A binding site that mixes oily and charged side chains poses a chemical problem: covering the oily groups is favorable, but any polar group covered with them loses water and needs a new partner. The target here, a bacterial YgiT-type zinc finger domain-containing protein, offers such a surface across strands, loops and a helix. The binder is a 79-residue minibinder. All structures and binding effects below are computed predictions, and none has been measured.

Target sequence: MMKCVFCKGSLVKKMVEEEVKAGNDHILAEVEAEVCVNCHERYFPQGTIDYLQKLKKELKNKKEQFKPVGQVFRAA

Starting binder: QLDLFGLRARNVYIRLRPDHVLLVAEFEKGDRSAPGAITFYKDGSMAIDADDEDDLSRLAEILASLSRDQAREIFRRLQ

Co-folded model of the target and the binder:
Amino acid sequence: MMKCVFCKGSLVKKMVEEEVKAGNDHILAEVEAEVCVNCHERYFPQGTIDYLQKLKKELKNKKEQFKPVGQVFRAA
Amino acid sequence: QLDLFGLRARNVYIRLRPDHVLLVAEFEKGDRSAPGAITFYKDGSMAIDADDEDDLSRLAEILASLSRDQAREIFRRLQ
């Protein structure tokens, strides 16, 4: 069974909210990850990475399918 | 399953960071194979980890067969 690379803690499979940057936009998505119980590092199966990359592409072409959740401000 | 530049990886788990990506998998290239971890940095440098000295040695041989440009491209494609 895979252990955390950094602290050797056990991993648990759970749904997490992952933030993905797409240019100046940020996407929040619920995805499955293996999460270390000790240091909380997240490890994603490849299918999850493929899905997140698909979301980044879709934001450029189908922005109406995404619900805005807040604002980002540039510091003056 | 990953397949880039002759590097194949099965049962892949990925830890993604802005300047590096860590892959935990069963790696294969040519006639060499080993389980473990490979980190691909944005600048094309690479690191390996494995529990077993034989696996570490095999991963090192796999790493030696990848160019810095290939490592940068693997990093980029997983972003």
């Amino acid at each position: 069974m895979m252990k955390c690379v950094f602290c050797k803690g056990s991993l648990v499979k759970k749904m997490v909210e992952e933030e993905v940057k797409a240019g100046n936009d940020h996407i929040l998505a619920e995805v499955e990850a293996e999460v270390c119980v000790n240091c909380h590092e997240r490890y994603f199966p490849q299918g999850t990475i493929d899905y997140l990359q698909k979301l980044k592409k879709e934001l450029k072409n189908k922005k109406e399918q995404f619900k805005p959740v807040g604002q980002v401000f540039r510091a003056a | 399953q990953l397949d880039l530049f002759g590097l194949r990886a099965r049962n892949v788990y990925i830890r993604l960071r802005p300047d590096h990506v860590l892959l935990v998998a069963e790696f294969e290239k040519g006639d060499r194979s080993a389980p473990g971890a490979i980190t691909f940095y944005k600048d094309g440098s690479m690191a390996i980890d494995a529990d077993d000295e034989d696996d570490l040695s095999r991963l090192a041989e796999i790493l030696a067969s990848l160019s810095r440009d290939q490592a940068r491209e693997i990093f980029r494609r997983l972003q």

At the start, the binder's third strand pairs with the target backbone at F44, while its two ends reach the target helix bearing Q46, Q53 and K56. Each step makes one or more substitutions in the parent, the best design up to that point.

## Step 1: G30D

Gain, loss or no change in predicted binding from G30D?

Result: No real change. Neither glycine nor aspartate at this binder loop position keeps in contact with the target, so the added charge probably has little to act on. The parent stays.

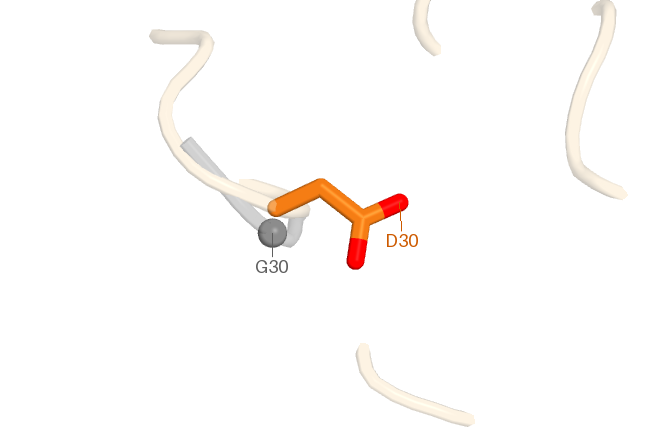
G30D, with no target residue near enough to draw; close-ups show the old side chain in gray, the new in orange and target residues in blue. Throughout, dashed lines are the polar contacts of just the one model drawn; a bond that most other predictions lack is treated as absent in the text.

## Step 2: L78F

Does L78F leave predicted binding unchanged?

Result: Yes, essentially unchanged. L78, in the binder's second helix, only grazes target I49 and Q53. F78 hydrogen-bonds to Q53 through the backbone, and binder V24 gains contact with target Y43. A backbone bond needs no aromatic ring, so the extra bulk seems to buy little. Leucine stays.

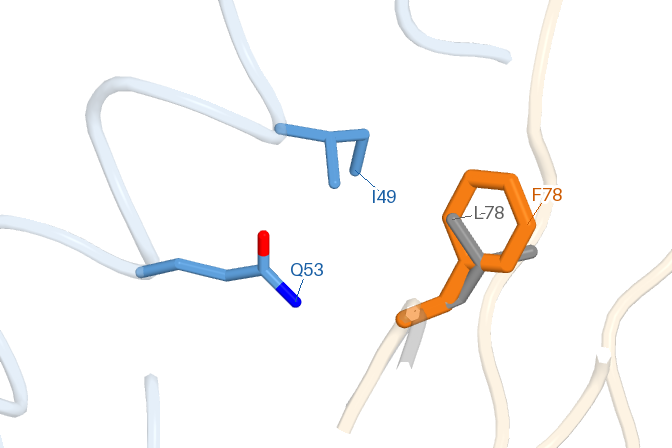
L78F beside target I49 and Q53.

## Step 3: N11D

Is N11D predicted to strengthen how the binder holds onto the target?

Result: No, predicted binding gets weaker. Neither residue at this binder loop position has a lasting contact with the target, so contacts do not explain the loss. The new negative charge might disturb the loop or act at a distance. N11 is retained.

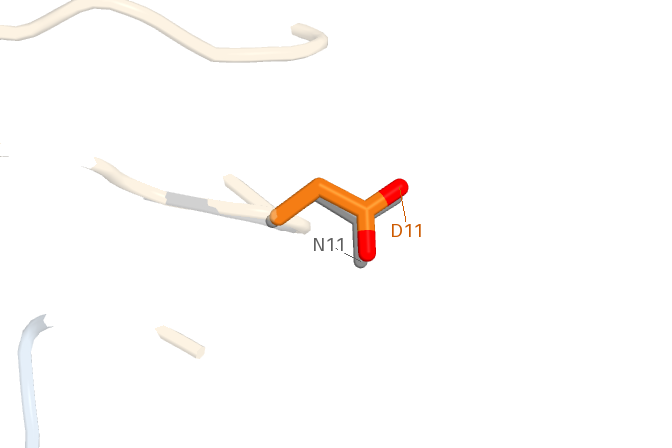
N11D, with no target residue within drawing range.

## Step 4: Y13M

What is the predicted binding outcome of Y13M?

Result: An improvement. Y13, on the binder's third strand, rests against target M2, E34 and P45. Methionine keeps these neighbors and also reaches Y43 and F44. Its flexible, nonpolar chain plausibly follows this surface better than a rigid ring does. The gain comes even though binder D49 loses its salt bridge to target K8. This design becomes the parent.

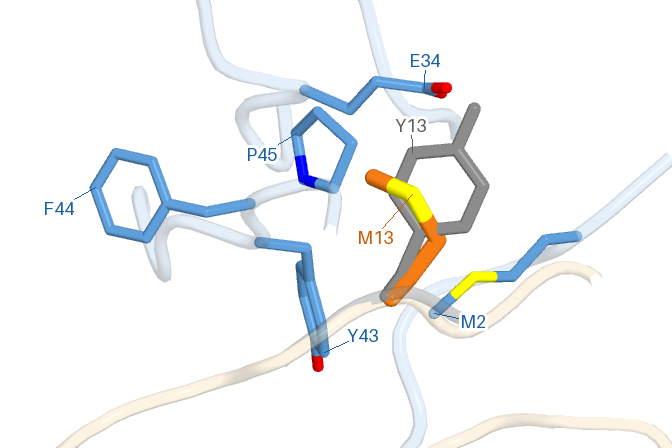
Y13M with target M2, E34, Y43, F44 and P45.

## Step 5: I14F/V24L

Gain, loss or no change in predicted binding from I14F/V24L?

Result: Loss. On the binder's third strand, F14 keeps isoleucine's backbone bond to target F44 and its contact with I49, adding P45 and Q46. On the fourth, L24 touches target Y43 as well as M2. Binder L16 reaches target I49, and the salt bridge to K8 returns.

However, binder M13 loses target M2, and binder L22 loses target F6. The larger side chains may displace well-fitted neighbors, though neither substitution can be blamed individually. Both are dropped.

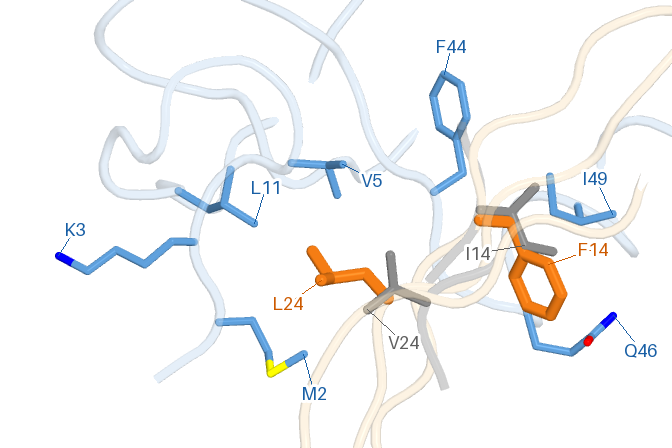
I14F/V24L with nearby target residues including M2, F44, Q46 and I49.

## Step 6: R76D

Does R76D leave predicted binding unchanged?

Result: Yes, about the same. This position in the binder's second helix makes no persistent target contact with either side chain, which probably explains why even a charge reversal is tolerated. The parent keeps R76.

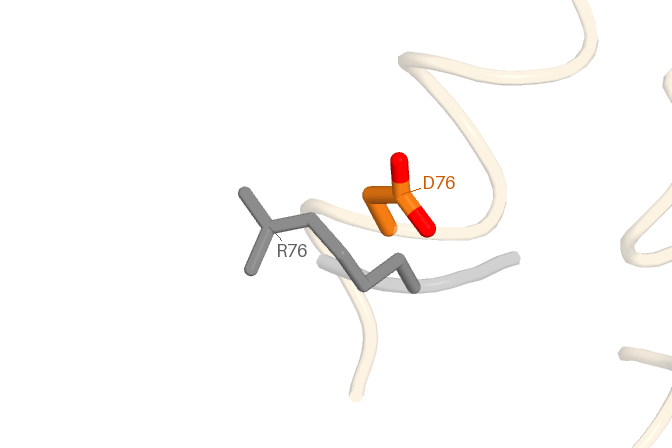
R76D, with no target residue close enough to show.

## Step 7: L22F

Is L22F expected to strengthen the binder's hold on the target?

Result: No, predicted binding gets much weaker. L22, on the binder's fourth strand, nestles against V5 and F6 in a target loop. With phenylalanine, the complex can no longer be modelled reliably. Both residues are hydrophobic, so the likely trouble is shape: a broad ring may not fit where a branched chain does. Leucine remains.

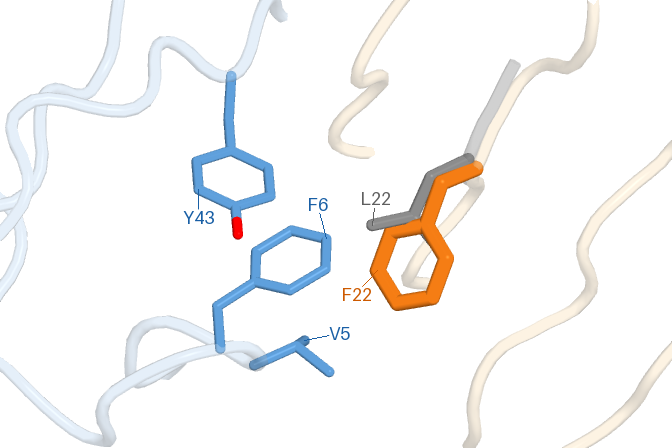
L22F near target V5, F6 and Y43.

## Step 8: Q79K

What is the predicted binding outcome of Q79K?

Result: A reduction. Q79, the binder's last residue, makes a backbone hydrogen bond with target K56, whereas K79 makes one with Q53. Repulsion between the lysines could explain the shift. Binder L16 gains target I49 and binder D49 regains target K8, apparently without compensating. The substitution is set aside.

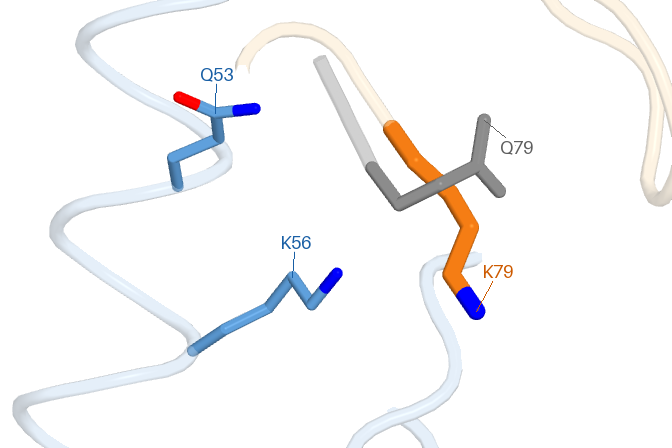
Q79K beside target Q53 and K56.

## Step 9: Q1M/L2M

Gain, loss or no change in predicted binding from Q1M/L2M?

Result: Gain. In the parent, both residues of the binder's first strand make backbone hydrogen bonds with target Q46. Afterward, binder M1 only brushes Q46, while binder M2 lies against it. Side-chain packing may be worth more here than exposed hydrogen bonds that water can replace. The credit belongs to the pair, and both substitutions enter the new parent.

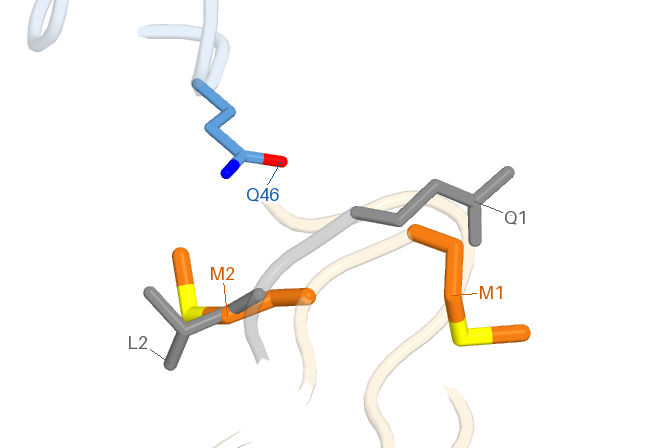
Q1M/L2M next to target Q46.

## Step 10: M13Y

Does M13Y leave predicted binding unchanged?

Result: No, predicted binding goes down. The restored tyrosine touches target M2, E34, Y43 and P45, but lacks methionine's contact with F44. This mirrors step 4 in a different parent and supports the inference that a flexible chain suits this surface better. M13 stays.

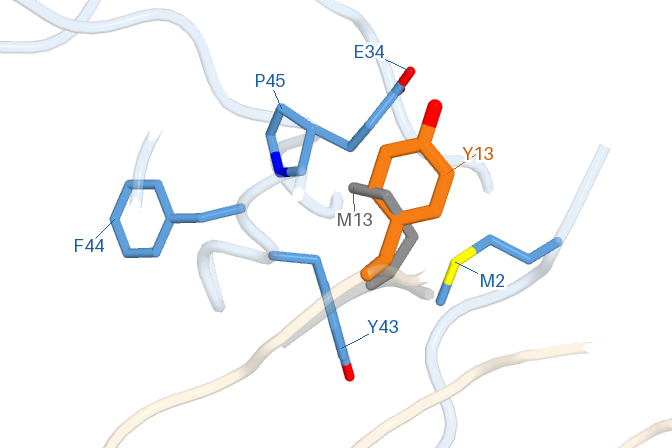
M13Y among target M2, E34, Y43, F44 and P45.

## Step 11: D49N

Is D49N predicted to strengthen the binder's grip?

Result: No, predicted binding stays roughly where it was. D49, on the binder's sixth strand, has only a glancing contact with target V5 in this parent. Asparagine sits more closely against V5, while binder A37 gains target V5 and binder V24 gains target Y43. These contacts seem to add little, and with no salt bridge to break, the charge appears dispensable. The parent is kept.

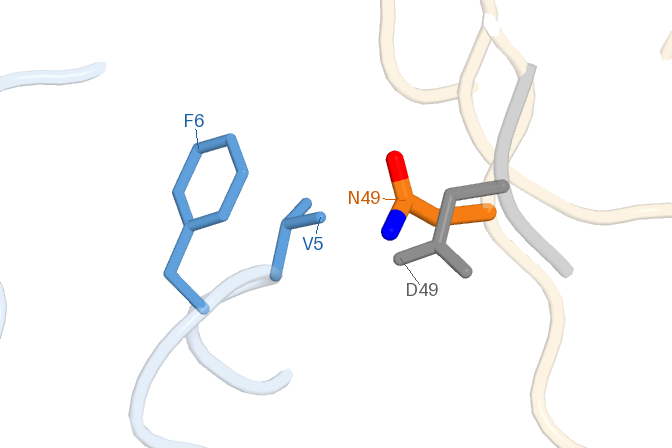
D49N near target V5 and F6.

## Step 12: V12Y

What is the predicted binding outcome of V12Y?

Result: A large reduction. V12, on the binder's third strand, lightly touches target F44, P45 and Q46. Tyrosine presses against Q46 and forms a backbone-to-backbone bond with it, and binder L16 gains target F44. But binder M2 loses Q46, and binder L78 loses the backbone bond to target Q53 that it has in this parent. The ring may crowd both ends of the binder away from the target helix. Valine is retained.

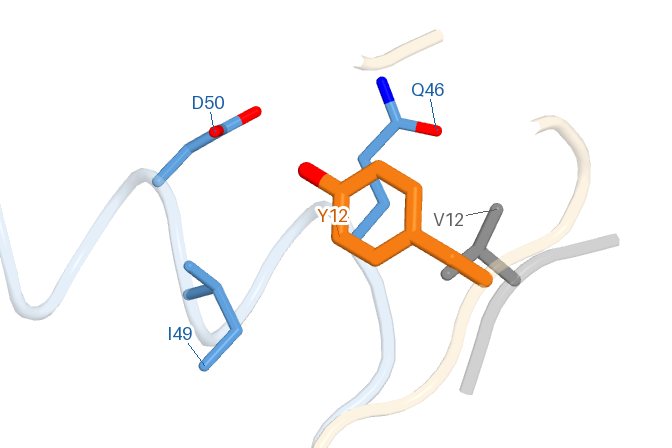
V12Y with target Q46, I49 and D50.

## Step 13: L78K

Gain, loss or no change in predicted binding from L78K?

Result: Loss. Lysine preserves leucine's backbone bond to target Q53 and adds a hydrogen bond to Q46, but binder M2 loses its packing against Q46. Since phenylalanine is tolerated here in step 2, the cost may come from a long, charged chain competing for Q46. L78 stays.

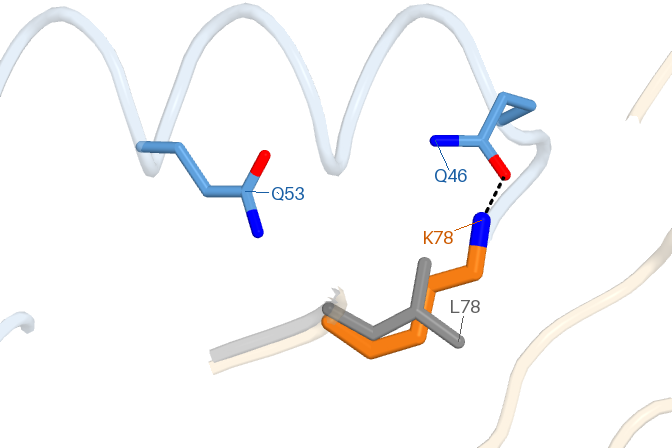
L78K with target Q46 and Q53.

## Step 14: R15Y

Does R15Y leave predicted binding unchanged?

Result: No, predicted binding goes up. R15, on the binder's third strand, lies against target F6, E41 and Y43 and forms a salt bridge with E41. Tyrosine keeps the same neighbors and hydrogen-bonds to E41 instead. Binder R17 also loses its salt bridge to E41.

A ring plausibly suits aromatic F6 and Y43 better, while the hydroxyl can satisfy the glutamate without the cost of stripping water from an arginine. Y15 is carried into the new parent.

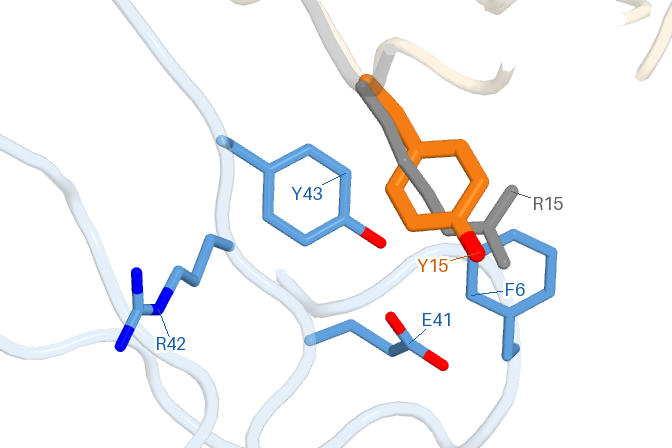
R15Y with target F6, E41, R42 and Y43.

## Step 15: Y15P/L16E

Is Y15P/L16E expected to strengthen how the binder holds onto the target?

Result: No, predicted binding gets far weaker. In the parent's third strand, Y15 engages target F6, E41 and Y43, and L16 skims I49. The variant yields no dependable model of the complex. Proline removes the aromatic ring and a backbone hydrogen-bond donor, and glutamate puts a charge near nonpolar I49. Either or both could be responsible, and neither is kept.

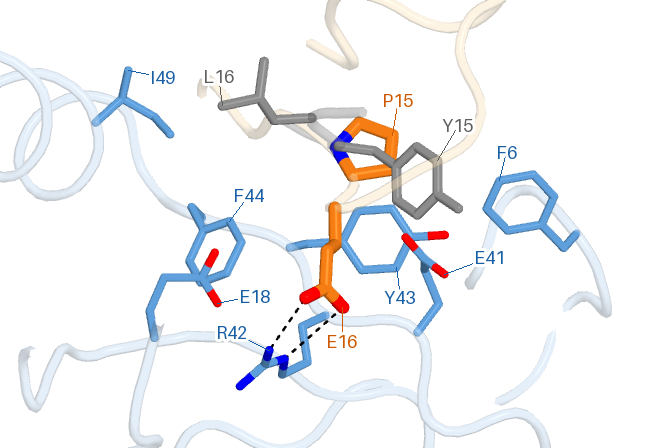
Y15P/L16E with surrounding target residues including F6, E41, Y43 and I49.

## Step 16: I14Q

What is the predicted binding outcome of I14Q?

Result: A large reduction. Binder I14 pairs with the backbone of target F44 and leans on I49. With glutamine, the binder's placement becomes uncertain. Glutamine could in principle make the same backbone bond, so the side chain is the likely cause: isoleucine favors strand geometry and offers I49 a nonpolar partner. I14 remains.

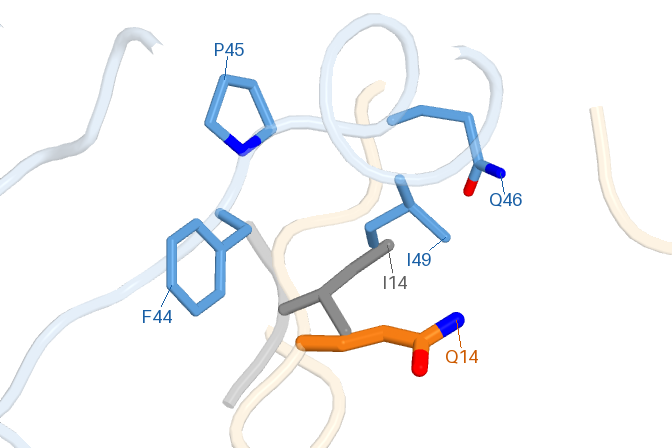
I14Q with target F44, P45, Q46 and I49.

## Step 17: R77Y

Gain, loss or no change in predicted binding from R77Y?

Result: Loss. Arginine and tyrosine at this position in the binder's second helix both make a backbone hydrogen bond with target Q53, so the contacts leave the difference unexplained. R77 is retained.

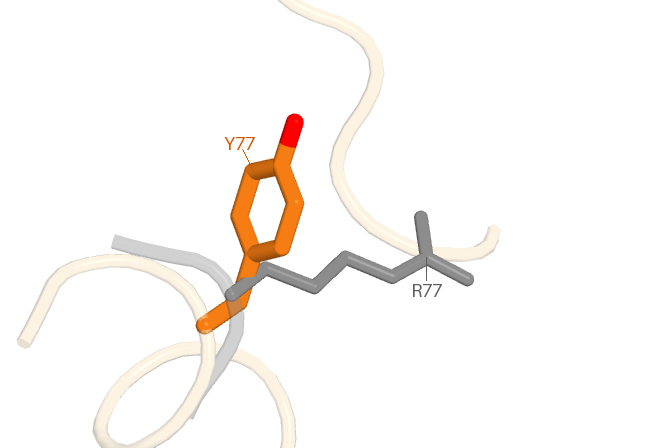
R77Y, with no target residue near enough to be drawn.

## What this target wants from a binder

The best design is the parent from step 14, carrying Q1M/L2M/Y13M/R15Y. Its interface is modelled with confidence, and it is predicted to bind far better than the starting design.

Final binder: MMDLFGLRARNVMIYLRPDHVLLVAEFEKGDRSAPGAITFYKDGSMAIDADDEDDLSRLAEILASLSRDQAREIFRRLQ

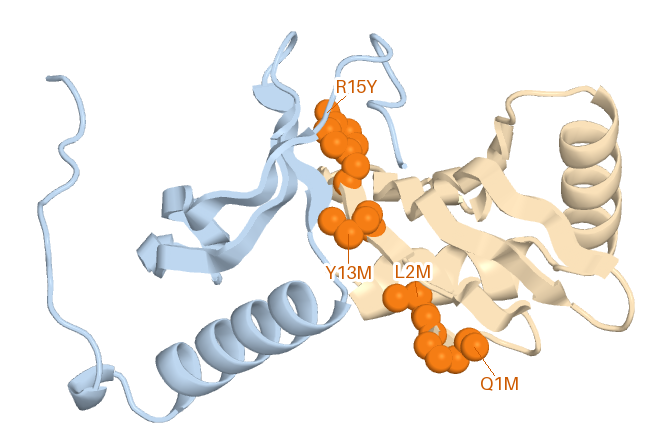
The final complex, with the target in pale blue, the binder in pale orange and side chains that differ from the start as orange spheres.

The predictions favor an interface centered on binder positions 13 to 15. Position 13 prefers flexible methionine to tyrosine against target M2, E34, Y43, F44 and P45. Position 14 suits a branched hydrophobic residue such as isoleucine, pairing with the F44 backbone and covering I49. Position 15 prefers tyrosine, which offers a ring to F6 and Y43 and a hydrogen bond to E41.

Around this center, the predictions favor leucine at 22 against target V5 and F6, with valine at 24 against target M2. At the target helix, they favor the methionine pair at binder positions 1 and 2, the second resting on Q46, and keeping binder R77, L78 and Q79 with their backbone bonds to Q53 and K56.

They disfavor aromatic residues at binder positions 12 and 22, glutamine at 14, lysine at 78 or 79, aspartate at 11 and tyrosine at 77, along with the combinations I14F/V24L and Y15P/L16E. The salt bridges to target K8 and E41 appear expendable, and new contacts are best avoided when they displace packing that already fits.